# Lecture Notes: A Nanobody Against an Rrf2 Family Regulator

The surface at issue is a shallow, mostly nonpolar patch on the target, formed by helices and the loops beside them, with several positively charged residues around it. The target is an Rrf2 family transcriptional regulator from a Phycisphaerae bacterium, and the binder is a nanobody. Every structure and every binding effect described here was computed, not measured in a laboratory.

Target sequence: MEIIRRHSDYGIRALAYLATSGKAMAPCGEIARACGISKGFAYKILQRLASAGLVTSRSGRVGGFRLCKSLDAITLYDVVSLMQGPVEVSKCVVDPRACKRGQVCGLSPKWRKLQDNIVGFLKSTSLQSLLSPPKSVAGRTSRSNRKKTSRQGKRR

Starting binder sequence: QVQLVESGGGLVQPGGSLRLSCAASGFTFPPHYVNWYRQVPGQGLEWVTSISSDGSTSYADSVKGRFTVSRDNPKSTVSLQMNSLKPEDTGVYYCMAVSFGEGLSTHWGQGTQVTVSS

Folding the sequences together gives this model.
């Protein structure tokens, strides 16, 4: 079972496409072709993104979709929760009655911690970070560069 | 090994020209959109131009009419012709390839320095 489902994956890709295509407005068919999916499936994704205010749509001959927000302002969690609802690692965490040991088991607190860590990662990860250069590409942002900066900051 | 490598940077006087190249290896280039960004000293990364997989282009207002992007899919390269260069064009230029069909695939080059100075 995949934690990140198909609708979430293509929701993220559609937003990434709109952010990088250089066009103010992109038709659904163009987005579908770029993502390698059917026009019908792309339309369902884009309408759900629009309902959440992540894109705007315009009908008509020159219509299409465009971003409402910078990718810096959209997290992985925003798209994942919109497309598939809450992230669930175990039924025992989200529904205590689903646990075959009744109310409490020794694994449930550990699965809850794992779920919280996954959700925390998704909430802290902007879509812009998927497109930003690695720190080493932007010059002085490698791990060794960070160590160097830290040592300089300690000279008092 | 998957790589993008920029080349063609250098020192040029105001009003001069440079031609940057971005060469891809280790991955299929034709489905990718290719973007050029620049890192201006003291500022963040600035988008410069894009060329789509089908060859459609777009440009930032600051470079329209002066810069031309083109692609050569058989050679897995993208070129950026920069004319009428200004001191404000100084920076590290990065190419970035992104595709959306077989996953969100992104690749960044190491950058090439462009310096426009008297």
């Amino acid at each position: 079972m995949e934690i990140i489902r198909r609708h979430s994956d293509y929701g993220i890709r559609a937003l990434a496409y709109l952010a990088t295509s250089g066009k103010a407005m992109a038709p659904c068919g163009e987005i579908a072709r770029a993502c390698g999916i059917s026009k019908g499936f792309a339309y369902k994704i884009l309408q759900r993104l629009a309902s959440a205010g992540l894109v705007t749509s315009r009908s008509g001959r020159v219509g299409g979709f465009r971003l409402c927000k910078s990718l810096d302002a959209i997290t992985l969690y925003d798209v994942v929760s919109l497309m598939q609802g809450p992230v669930e690692v175990s039924k025992c965490v989200v529904d205590p009655r689903a646990c075959k040991r009744g109310q409490v088991c020794g694994l449930s607190p550990k699965w809850r911690k794992l779920q919280d860590n996954i959700v925390g990662f998704l909430k802290s990860t902007s879509l812009q970070s998927l497109l930003s250069p690695p720190k080493s590409v932007a010059g002085r942002t490698s791990r060794s560069n960070r160590k160097k900066t830290s040592r300089q900051g300690k000279r008092r | 090994q998957v790589q993008l490598v920029e080349s063609g940077g250098g020192l040029v006087q105001p009003g001069g020209s440079l031609r940057l190249s971005c060469a891809a290896s280790g991955f299929t280039f034709p489905p990718h959109y290719v973007n050029w960004y620049r890192q201006v000293p003291g500022q963040g990364l600035e988008w410069v131009t894009s060329i789509s997989s089908d060859g459609s282009t777009s440009y930032a207002d600051s470079v329209k009419g002066r810069f031309t992007v083109s692609r050569d899919n058989p050679k897995s390269t993208v070129s950026l012709q920069m004319n009428s260069l200004k001191p404000e064009d100084t920076g590290v230029y990065y190419c970035m390839a992104v595709s959306f069909g077989e996953g969100l695939s992104t690749h960044w080059g190491q950058g090439t320095q462009v310096t426009v100075s008297s």

Residues are numbered sequentially along each chain, not by an antibody scheme. All substitutions are in the binder.

In the starting model, Phe100 in the CDR3 loop lay against the target's Ala16, Tyr17, Ala34 and Cys35, while its backbone hydrogen-bonded to Arg13. Gly101 made backbone hydrogen bonds to the target's Arg13 and Ala34. CDR3 Leu104 met Ala16 and Leu130, and CDR1 Tyr33 met Tyr17. Framework Trp108, with Leu45 and Tyr94 nearby, covered the stretch from Leu131 to Val137. Each round below is compared with the best design so far.

## 1. S50T, M96E, V98D, T106M

The first round changed one CDR2 residue and three in CDR3. All four old side chains made only light contact with the target: Ser50 with Thr20 and Ser21, Met96 with Leu131, Val98 with Thr20 and Leu131, and Thr106 with Leu130 and Leu131.

The variant was predicted to bind far worse, so the starting design stayed in place. The model gave no trustworthy placement, which leaves no new contacts to read. One likely factor is that M96E and V98D put negative charges beside the nonpolar Leu131.

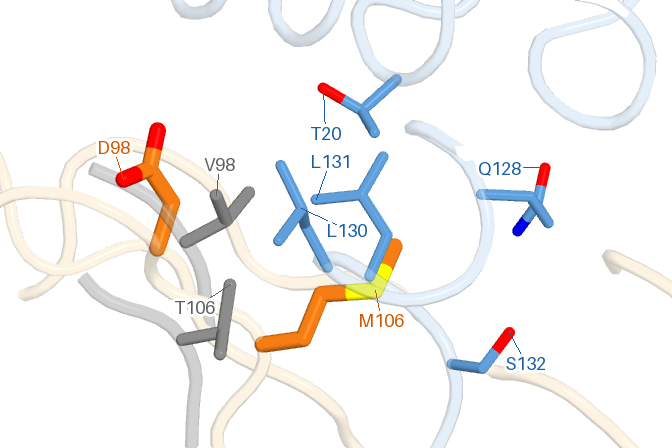
T106M and V98D near the target's Thr20, Gln128, Leu130, Leu131 and Ser132, with the old side chains in gray, the new ones in orange and the target's residues in blue. In every panel, a dashed line is a polar contact in that particular model; the description keeps to bonds found in a majority of the models.

## 2. F100Y, G103E

Both substitutions fell in CDR3. Phe100 was the central aromatic contact described above, and F100Y adds a hydroxyl to its ring. Gly103 lightly touched the target's Arg13, and G103E gives that position a long, negatively charged side chain.

This pair scored far below the best design so far and was not kept. Again no reliable pose emerged. Opposite charges at Glu103 and Arg13 might have been expected to help, so simple charge pairing does not explain the result, and the round cannot say which substitution did the harm.

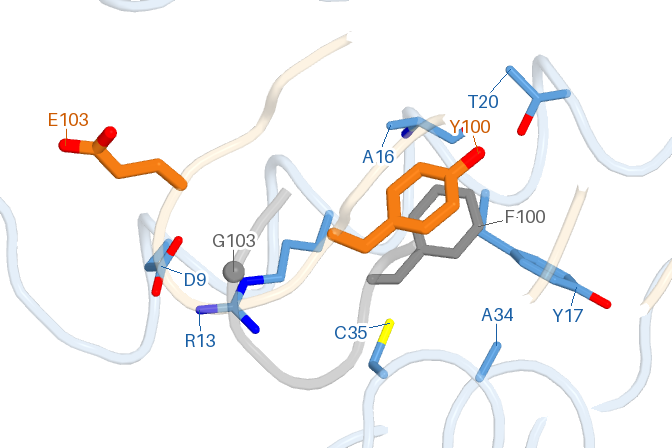
F100Y and G103E near the target's Asp9, Arg13, Ala16, Tyr17, Thr20, Ala34 and Cys35.

## 3. F100L, T106D

Here the same Phe100 was replaced by leucine, which is nonpolar but has no aromatic ring. At the other end of CDR3, Thr106, lightly touching the target's Leu130 and Leu131, became aspartate.

The two together were predicted to weaken binding greatly, and the starting design remained the best. With no confident placement, the cause stays open, though a negative charge beside two leucines is a plausible contributor.

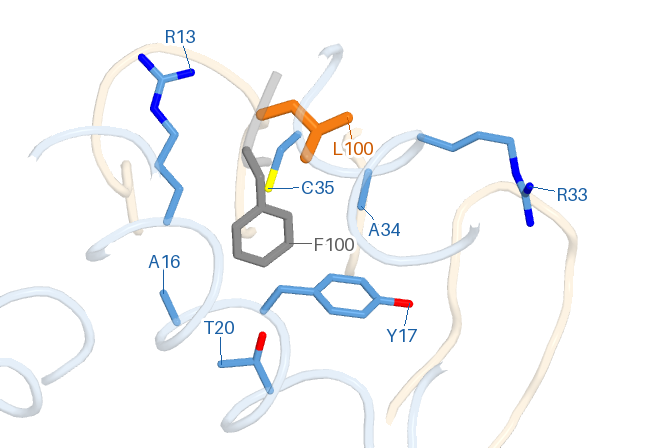
F100L near the target's Arg13, Ala16, Tyr17, Thr20, Arg33, Ala34 and Cys35.

## 4. P30S, V98I

Pro30, in CDR1, had no steady contact with the target. Val98, in CDR3, lightly touched Thr20 and Leu131, and V98I makes that side chain slightly larger while keeping it nonpolar.

This time the modelled interaction got stronger, and both substitutions were carried forward. Ile98 touched the same two residues as before, and Ser30 still touched nothing steadily. Elsewhere, the side chain of binder Asn35 gained a hydrogen bond to the backbone of the target's Thr20, while Trp108 lost its contact with Leu131. A larger nonpolar group near Leu131 may have helped, but the pair was not separated.

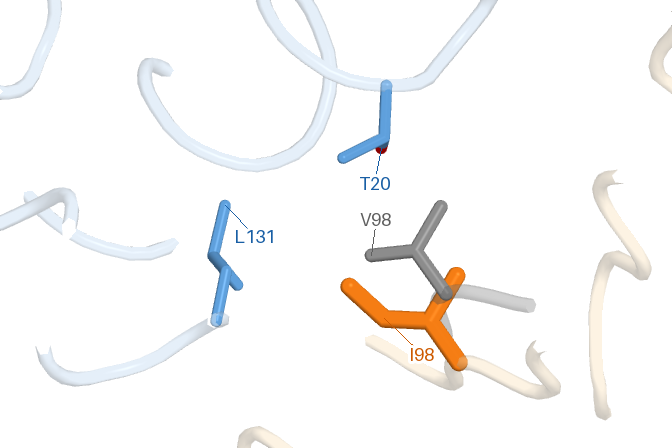
V98I near the target's Thr20 and Leu131.

## 5. S58V, F100Y

In the best design so far, the side chain of CDR2 Ser58 hydrogen-bonded to the backbone of the target's Ser21; valine cannot do that. F100Y returned, now without a change at Gly103.

The design was predicted to bind better, and both substitutions were kept. Val58 lay against the target's Gly22 and Lys23. Tyr100 preserved all of Phe100's contacts and added a hydrogen bond to Thr20, a likely benefit of its hydroxyl. The pose shifted, and Ser50 lost a hydrogen bond to the backbone of Thr20. Since F100Y was tolerated here, G103E looks the likelier problem in round 2, though neither was tested alone.

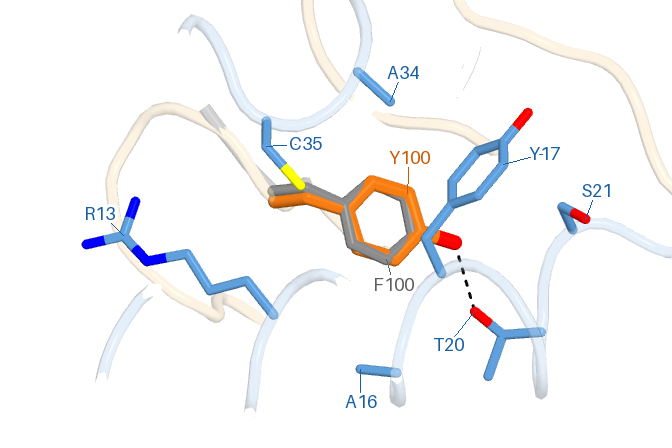
F100Y near the target's Arg13, Ala16, Tyr17, Thr20, Ser21, Ala34 and Cys35.

## 6. Y100W, E102V

Tyr100 now held the central aromatic position, with its hydrogen bond to the target's Thr20. Y100W enlarges the ring system. Nearby in CDR3, Glu102 lightly touched Arg13, and E102V removes its negative charge.

The pair scored far below the best design so far and was dropped. Trp100 kept the nonpolar contacts and also met Arg13 and Thr20, but the Thr20 hydrogen bond was gone. The pose shifted: Tyr33 gained a hydrogen bond to Tyr17 and a contact with Ser21, while Leu104 lost Ala16. The contact list alone does not account for so large a drop; the bulk of tryptophan may be part of it.

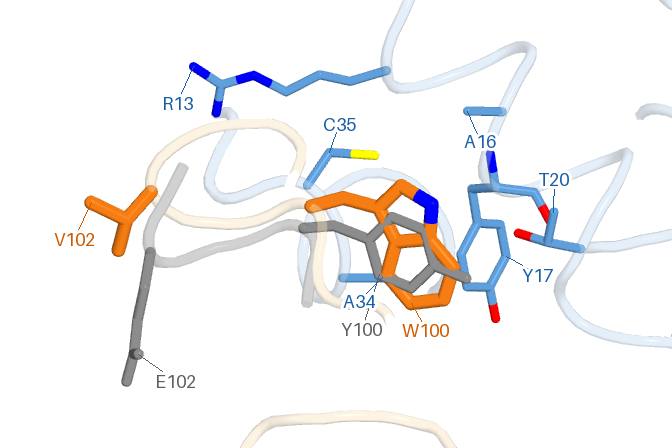
Y100W and E102V near the target's Arg13, Ala16, Tyr17, Thr20, Ala34 and Cys35.

## 7. F29L, S99R, G101R, T106V

Phe29 in CDR1 and Ser99 in CDR3 had no steady contact with the target. Gly101 made backbone hydrogen bonds to Arg13 and Ala34, and Thr106 lay against Leu131.

The four substitutions together were predicted to improve binding, and all were carried forward. Leu29 and Arg99 still made no steady contact. Arg101 gave up the glycine's backbone hydrogen bonds, but its side chain covered the target's Cys35 and Gly36. Val106 kept the Leu131 contact, where a nonpolar side chain is a natural match. How the gain divides among the four is unknown.

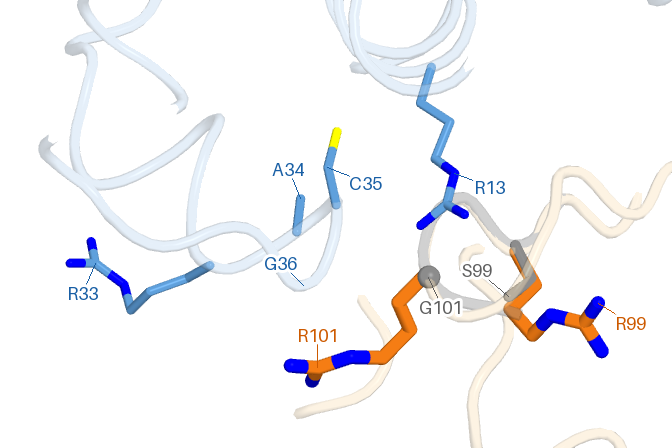
G101R and S99R near the target's Arg13, Arg33, Ala34, Cys35 and Gly36.

## 8. N35L, R101K

Asn35, in CDR1, used its side chain to hydrogen-bond to the backbone of the target's Thr20; leucine cannot. R101K keeps the positive charge on a different side chain, at a position that had been touching Cys35 and Gly36.

The result was about level with the best design so far, which stayed unchanged. Leu35 made a nonpolar contact with Thr20 in place of the hydrogen bond, and Lys101 kept Cys35 but not Gly36. The pose shifted as well. One type of contact may have made up for the other at position 35.

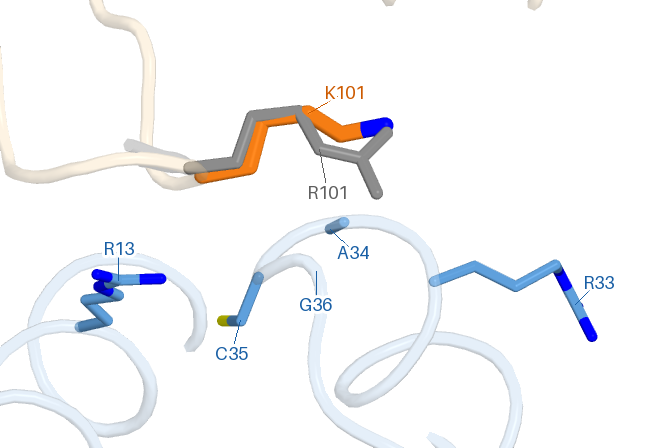
R101K near the target's Arg13, Arg33, Ala34, Cys35 and Gly36.

## 9. Y33A, Y100F, R101P, E102R

Tyr33 lay against the target's Tyr17, Tyr100 filled the central patch and hydrogen-bonded to Thr20, Arg101 covered Cys35 and Gly36, and Glu102 lightly touched Arg13. All four were replaced at once.

Binding was predicted to be far worse, and none of the four was kept. Ala33 had no steady contact. Phe100 lost both the Thr20 hydrogen bond and the contact with Ala34, while Pro101 and Arg102 touched the same residues as their predecessors. In a shifted pose, Ser50 hydrogen-bonded to the backbone of Thr20 and Val58 met Gly22, evidently without making up the difference. Placing Arg102 near the like-charged Arg13 may have added to the loss.

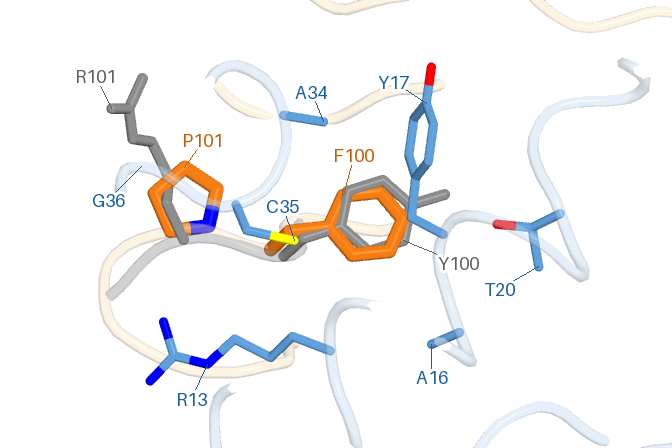
Y100F and R101P near the target's Arg13, Ala16, Tyr17, Thr20, Ala34, Cys35 and Gly36.

## 10. I98P, E102P

This round put two prolines into CDR3. Ile98 had lightly touched the target's Thr20 and Leu131, and Glu102 had lightly touched Arg13.

The modelled interaction became far weaker, and the earlier residues stayed. No dependable pose was found, so there are no contacts to compare. Removing the negative charge of Glu102 near Arg13 could have contributed.

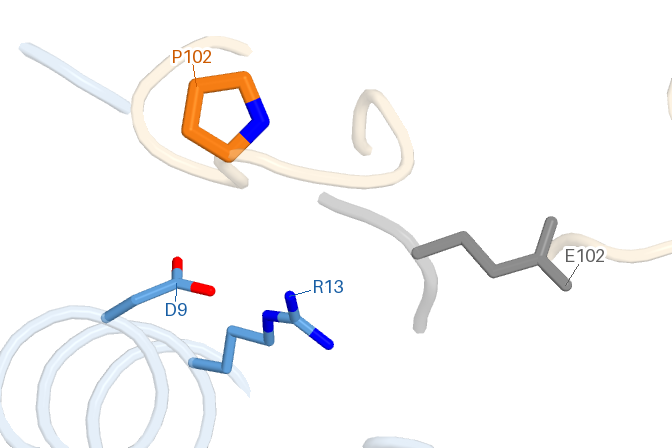
E102P near the target's Asp9 and Arg13.

## 11. N35K, S50T, I98R, R101G

Asn35 made its hydrogen bond to the Thr20 backbone; Ser50 lightly touched the target's Thr20, Ser21 and Gly22; Ile98 touched Thr20 and Leu131; and Arg101 covered Cys35 and Gly36. The substitutions added positive charge at 35 and 98 and removed it at 101.

The combination was predicted to impair binding severely and was set aside. The placement was again unreliable. A charged arginine at 98, next to nonpolar Leu131, is a reasonable suspect, as aspartate was there in round 1.

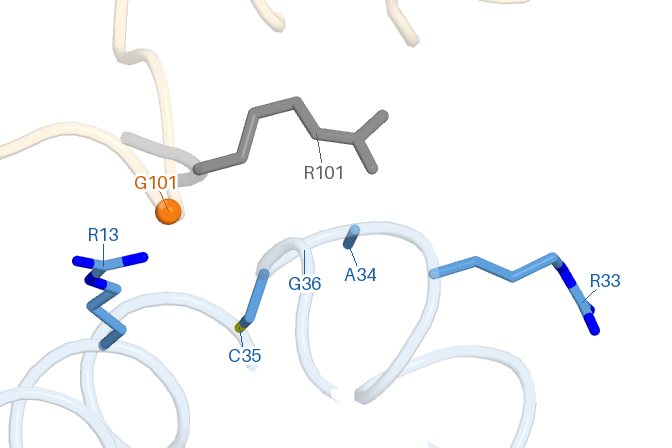
R101G near the target's Arg13, Arg33, Ala34, Cys35 and Gly36.

## 12. N35L, V106W

N35L reappeared, once more giving up the hydrogen bond to the Thr20 backbone. It was joined by V106W, which puts a large aromatic side chain where Val106 had rested against the target's Leu131.

The variant scored below the best design so far and was not adopted. Trp106 actually gained contacts, meeting both Leu130 and Leu131 and hydrogen-bonding to the backbone of Leu130. Leu35 touched Thr20, as in round 8, where N35L came without a clear loss. That points towards V106W, perhaps because of its size.

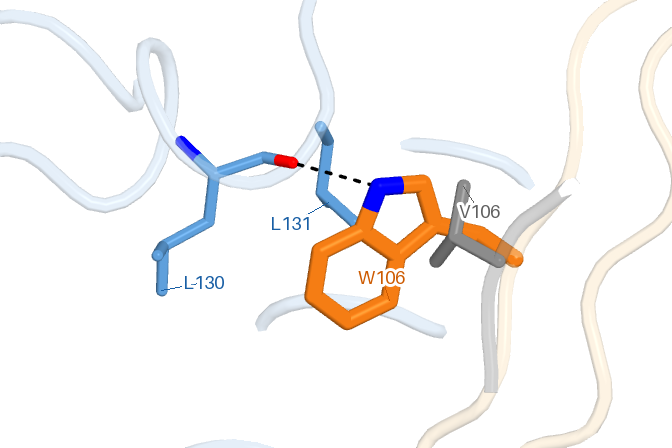
V106W near the target's Leu130 and Leu131.

## 13. Y33L, R101N

Y33L removed the aromatic ring resting on the target's Tyr17. R101N swapped a long charged side chain, in contact with Cys35 and Gly36, for a shorter neutral one.

Predicted binding was essentially unchanged, so the best design so far was retained. Leu33 met Ser21 instead of Tyr17. Asn101 kept Cys35, lost Gly36 and formed a backbone-to-backbone hydrogen bond with Ala34. That bond may have offset lost side-chain contact.

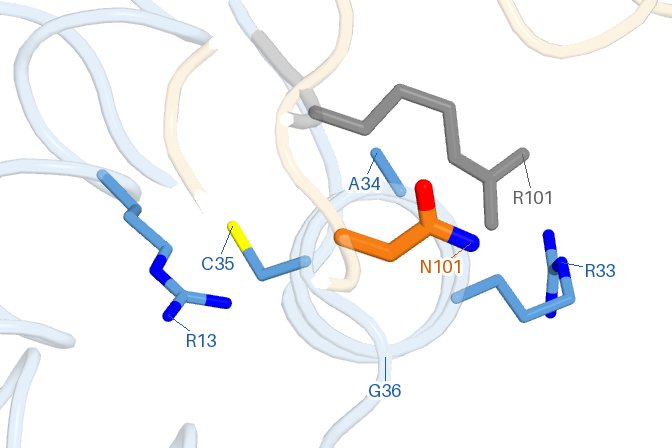
R101N near the target's Arg13, Arg33, Ala34, Cys35 and Gly36.

## 14. H32F, R101G, G103S, V106R

His32, in CDR1, had no steady contact with the target. Arg101 covered Cys35 and Gly36, Gly103 lightly touched Arg13, and Val106 lay against Leu131.

Together these changes were predicted to weaken binding greatly, and none was kept. Phe32 still touched nothing steadily, Gly101 and Ser103 made only faint contacts, and Arg106 stayed on Leu131 while its side chain hydrogen-bonded to the backbones of Leu130 and Ser132. Tyr33 gained Ala34, but Leu104 lost Ala16 and Trp108 lost a hydrogen bond to the Ser132 backbone. A charge at 106, beside leucines, may cost more than its new hydrogen bonds return.

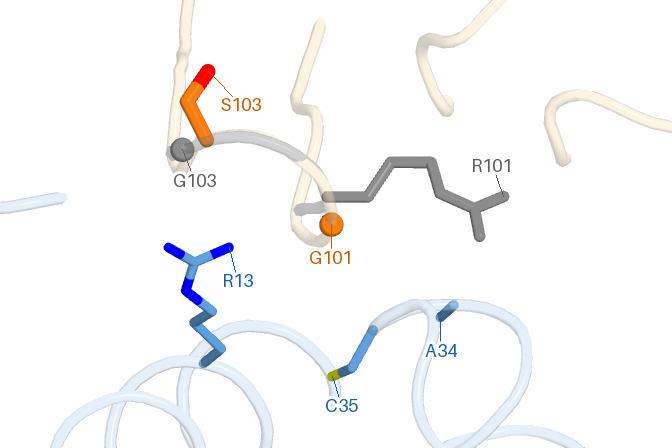
R101G and G103S near the target's Arg13, Ala34 and Cys35.

## 15. H32Y, V58S, Y100F, R101G

Three of these restored starting residues: V58S at a position touching the target's Lys23, Y100F at the central patch, and R101G beside Cys35 and Gly36. H32Y changed a residue with no steady contact.

The set was predicted to bind worse, and the best design so far stood. Ser58 made only slight contact with Ser21 and Lys23, and Tyr32 made none that was steady. Phe100 kept its nonpolar contacts but not the Thr20 hydrogen bond, and Gly101 regained a backbone hydrogen bond with Ala34. Contacts from Leu104 to Ala16 and Val106 to Leu131 disappeared, as did Trp108's hydrogen bond to the Ser132 backbone. The missing hydroxyl at 100 is one plausible factor.

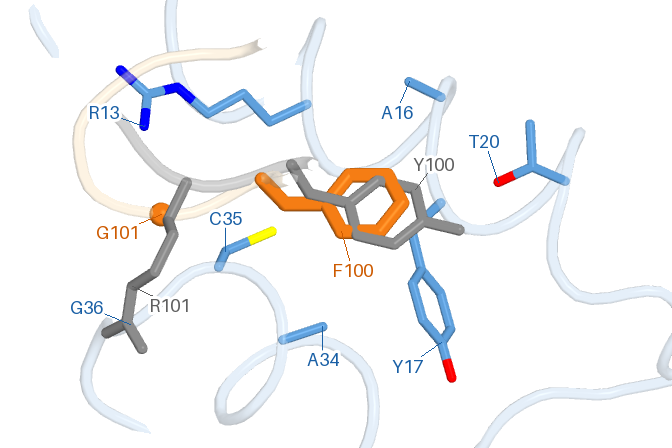
Y100F and R101G near the target's Arg13, Ala16, Tyr17, Thr20, Ala34, Cys35 and Gly36.

## 16. R101Y, E102W

Arg101, over the target's Cys35 and Gly36, became tyrosine, and Glu102, lightly touching Arg13, became tryptophan. Both new side chains are aromatic and neutral.

The pair was predicted to impair binding and was not carried forward. Tyr101 kept Cys35 but lost Gly36, Trp102 touched Arg13 no more than glutamate had, and Trp108 lost its hydrogen bond to the Ser132 backbone. Loss of the negative charge near Arg13 may again have played a part.

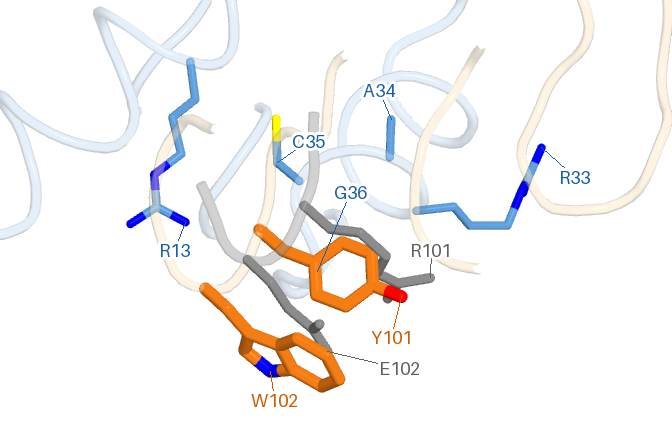
R101Y and E102W near the target's Arg13, Arg33, Ala34, Cys35 and Gly36.

## The overall best design

The best design overall came from round 7. It combines P30S, V98I, S58V, F100Y, F29L, S99R, G101R and T106V, and is predicted to bind far better than the starting design.

Final binder sequence: QVQLVESGGGLVQPGGSLRLSCAASGFTLSPHYVNWYRQVPGQGLEWVTSISSDGSTVYADSVKGRFTVSRDNPKSTVSLQMNSLKPEDTGVYYCMAIRYREGLSVHWGQGTQVTVSS

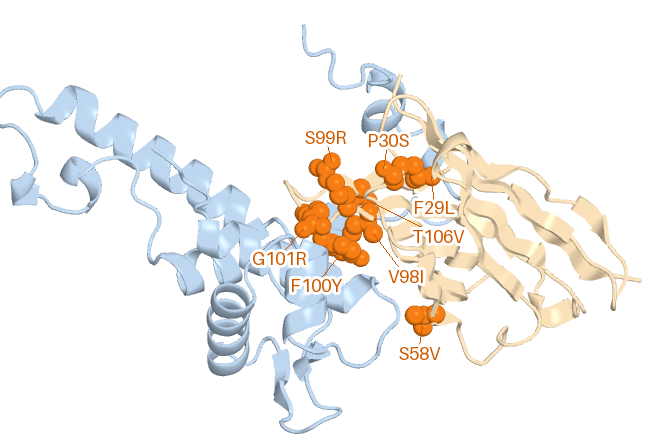
The whole final complex, with the target in pale blue, the binder in pale orange and the side chains that differ from the start shown as orange spheres.

## What this target wants from a binder

The predictions favor an aromatic side chain at position 100, set against the target's Ala16, Tyr17, Ala34 and Cys35. Tyrosine looks best, since it can also hydrogen-bond to Thr20; leucine and tryptophan appeared only in much weaker pairs.

Near Leu130 and Leu131, they favor modest nonpolar side chains: isoleucine at 98 and valine at 106. Charged residues at either position always came with large predicted losses, and tryptophan at 106 was probably too much, despite its extra contacts. Leu104 and Trp108 were never substituted, but they anchor this side of the final model.

Position 101 is more forgiving. Arginine belongs to the best design, while lysine and asparagine each appeared in a variant that roughly matched it. Glutamate at 102 is worth keeping near Arg13, because all four replacements came with losses, though never alone. Gly103 also deserves caution for the same reason.

Valine suits position 58, beside Lys23, better than serine as far as these mixed rounds can show. At 35, asparagine or leucine seems acceptable. At 33, tyrosine is the safe choice, with leucine possibly tolerated. The broader lesson is that a longer list of contacts did not guarantee a better prediction: the character of each side chain had to match the surface beneath it.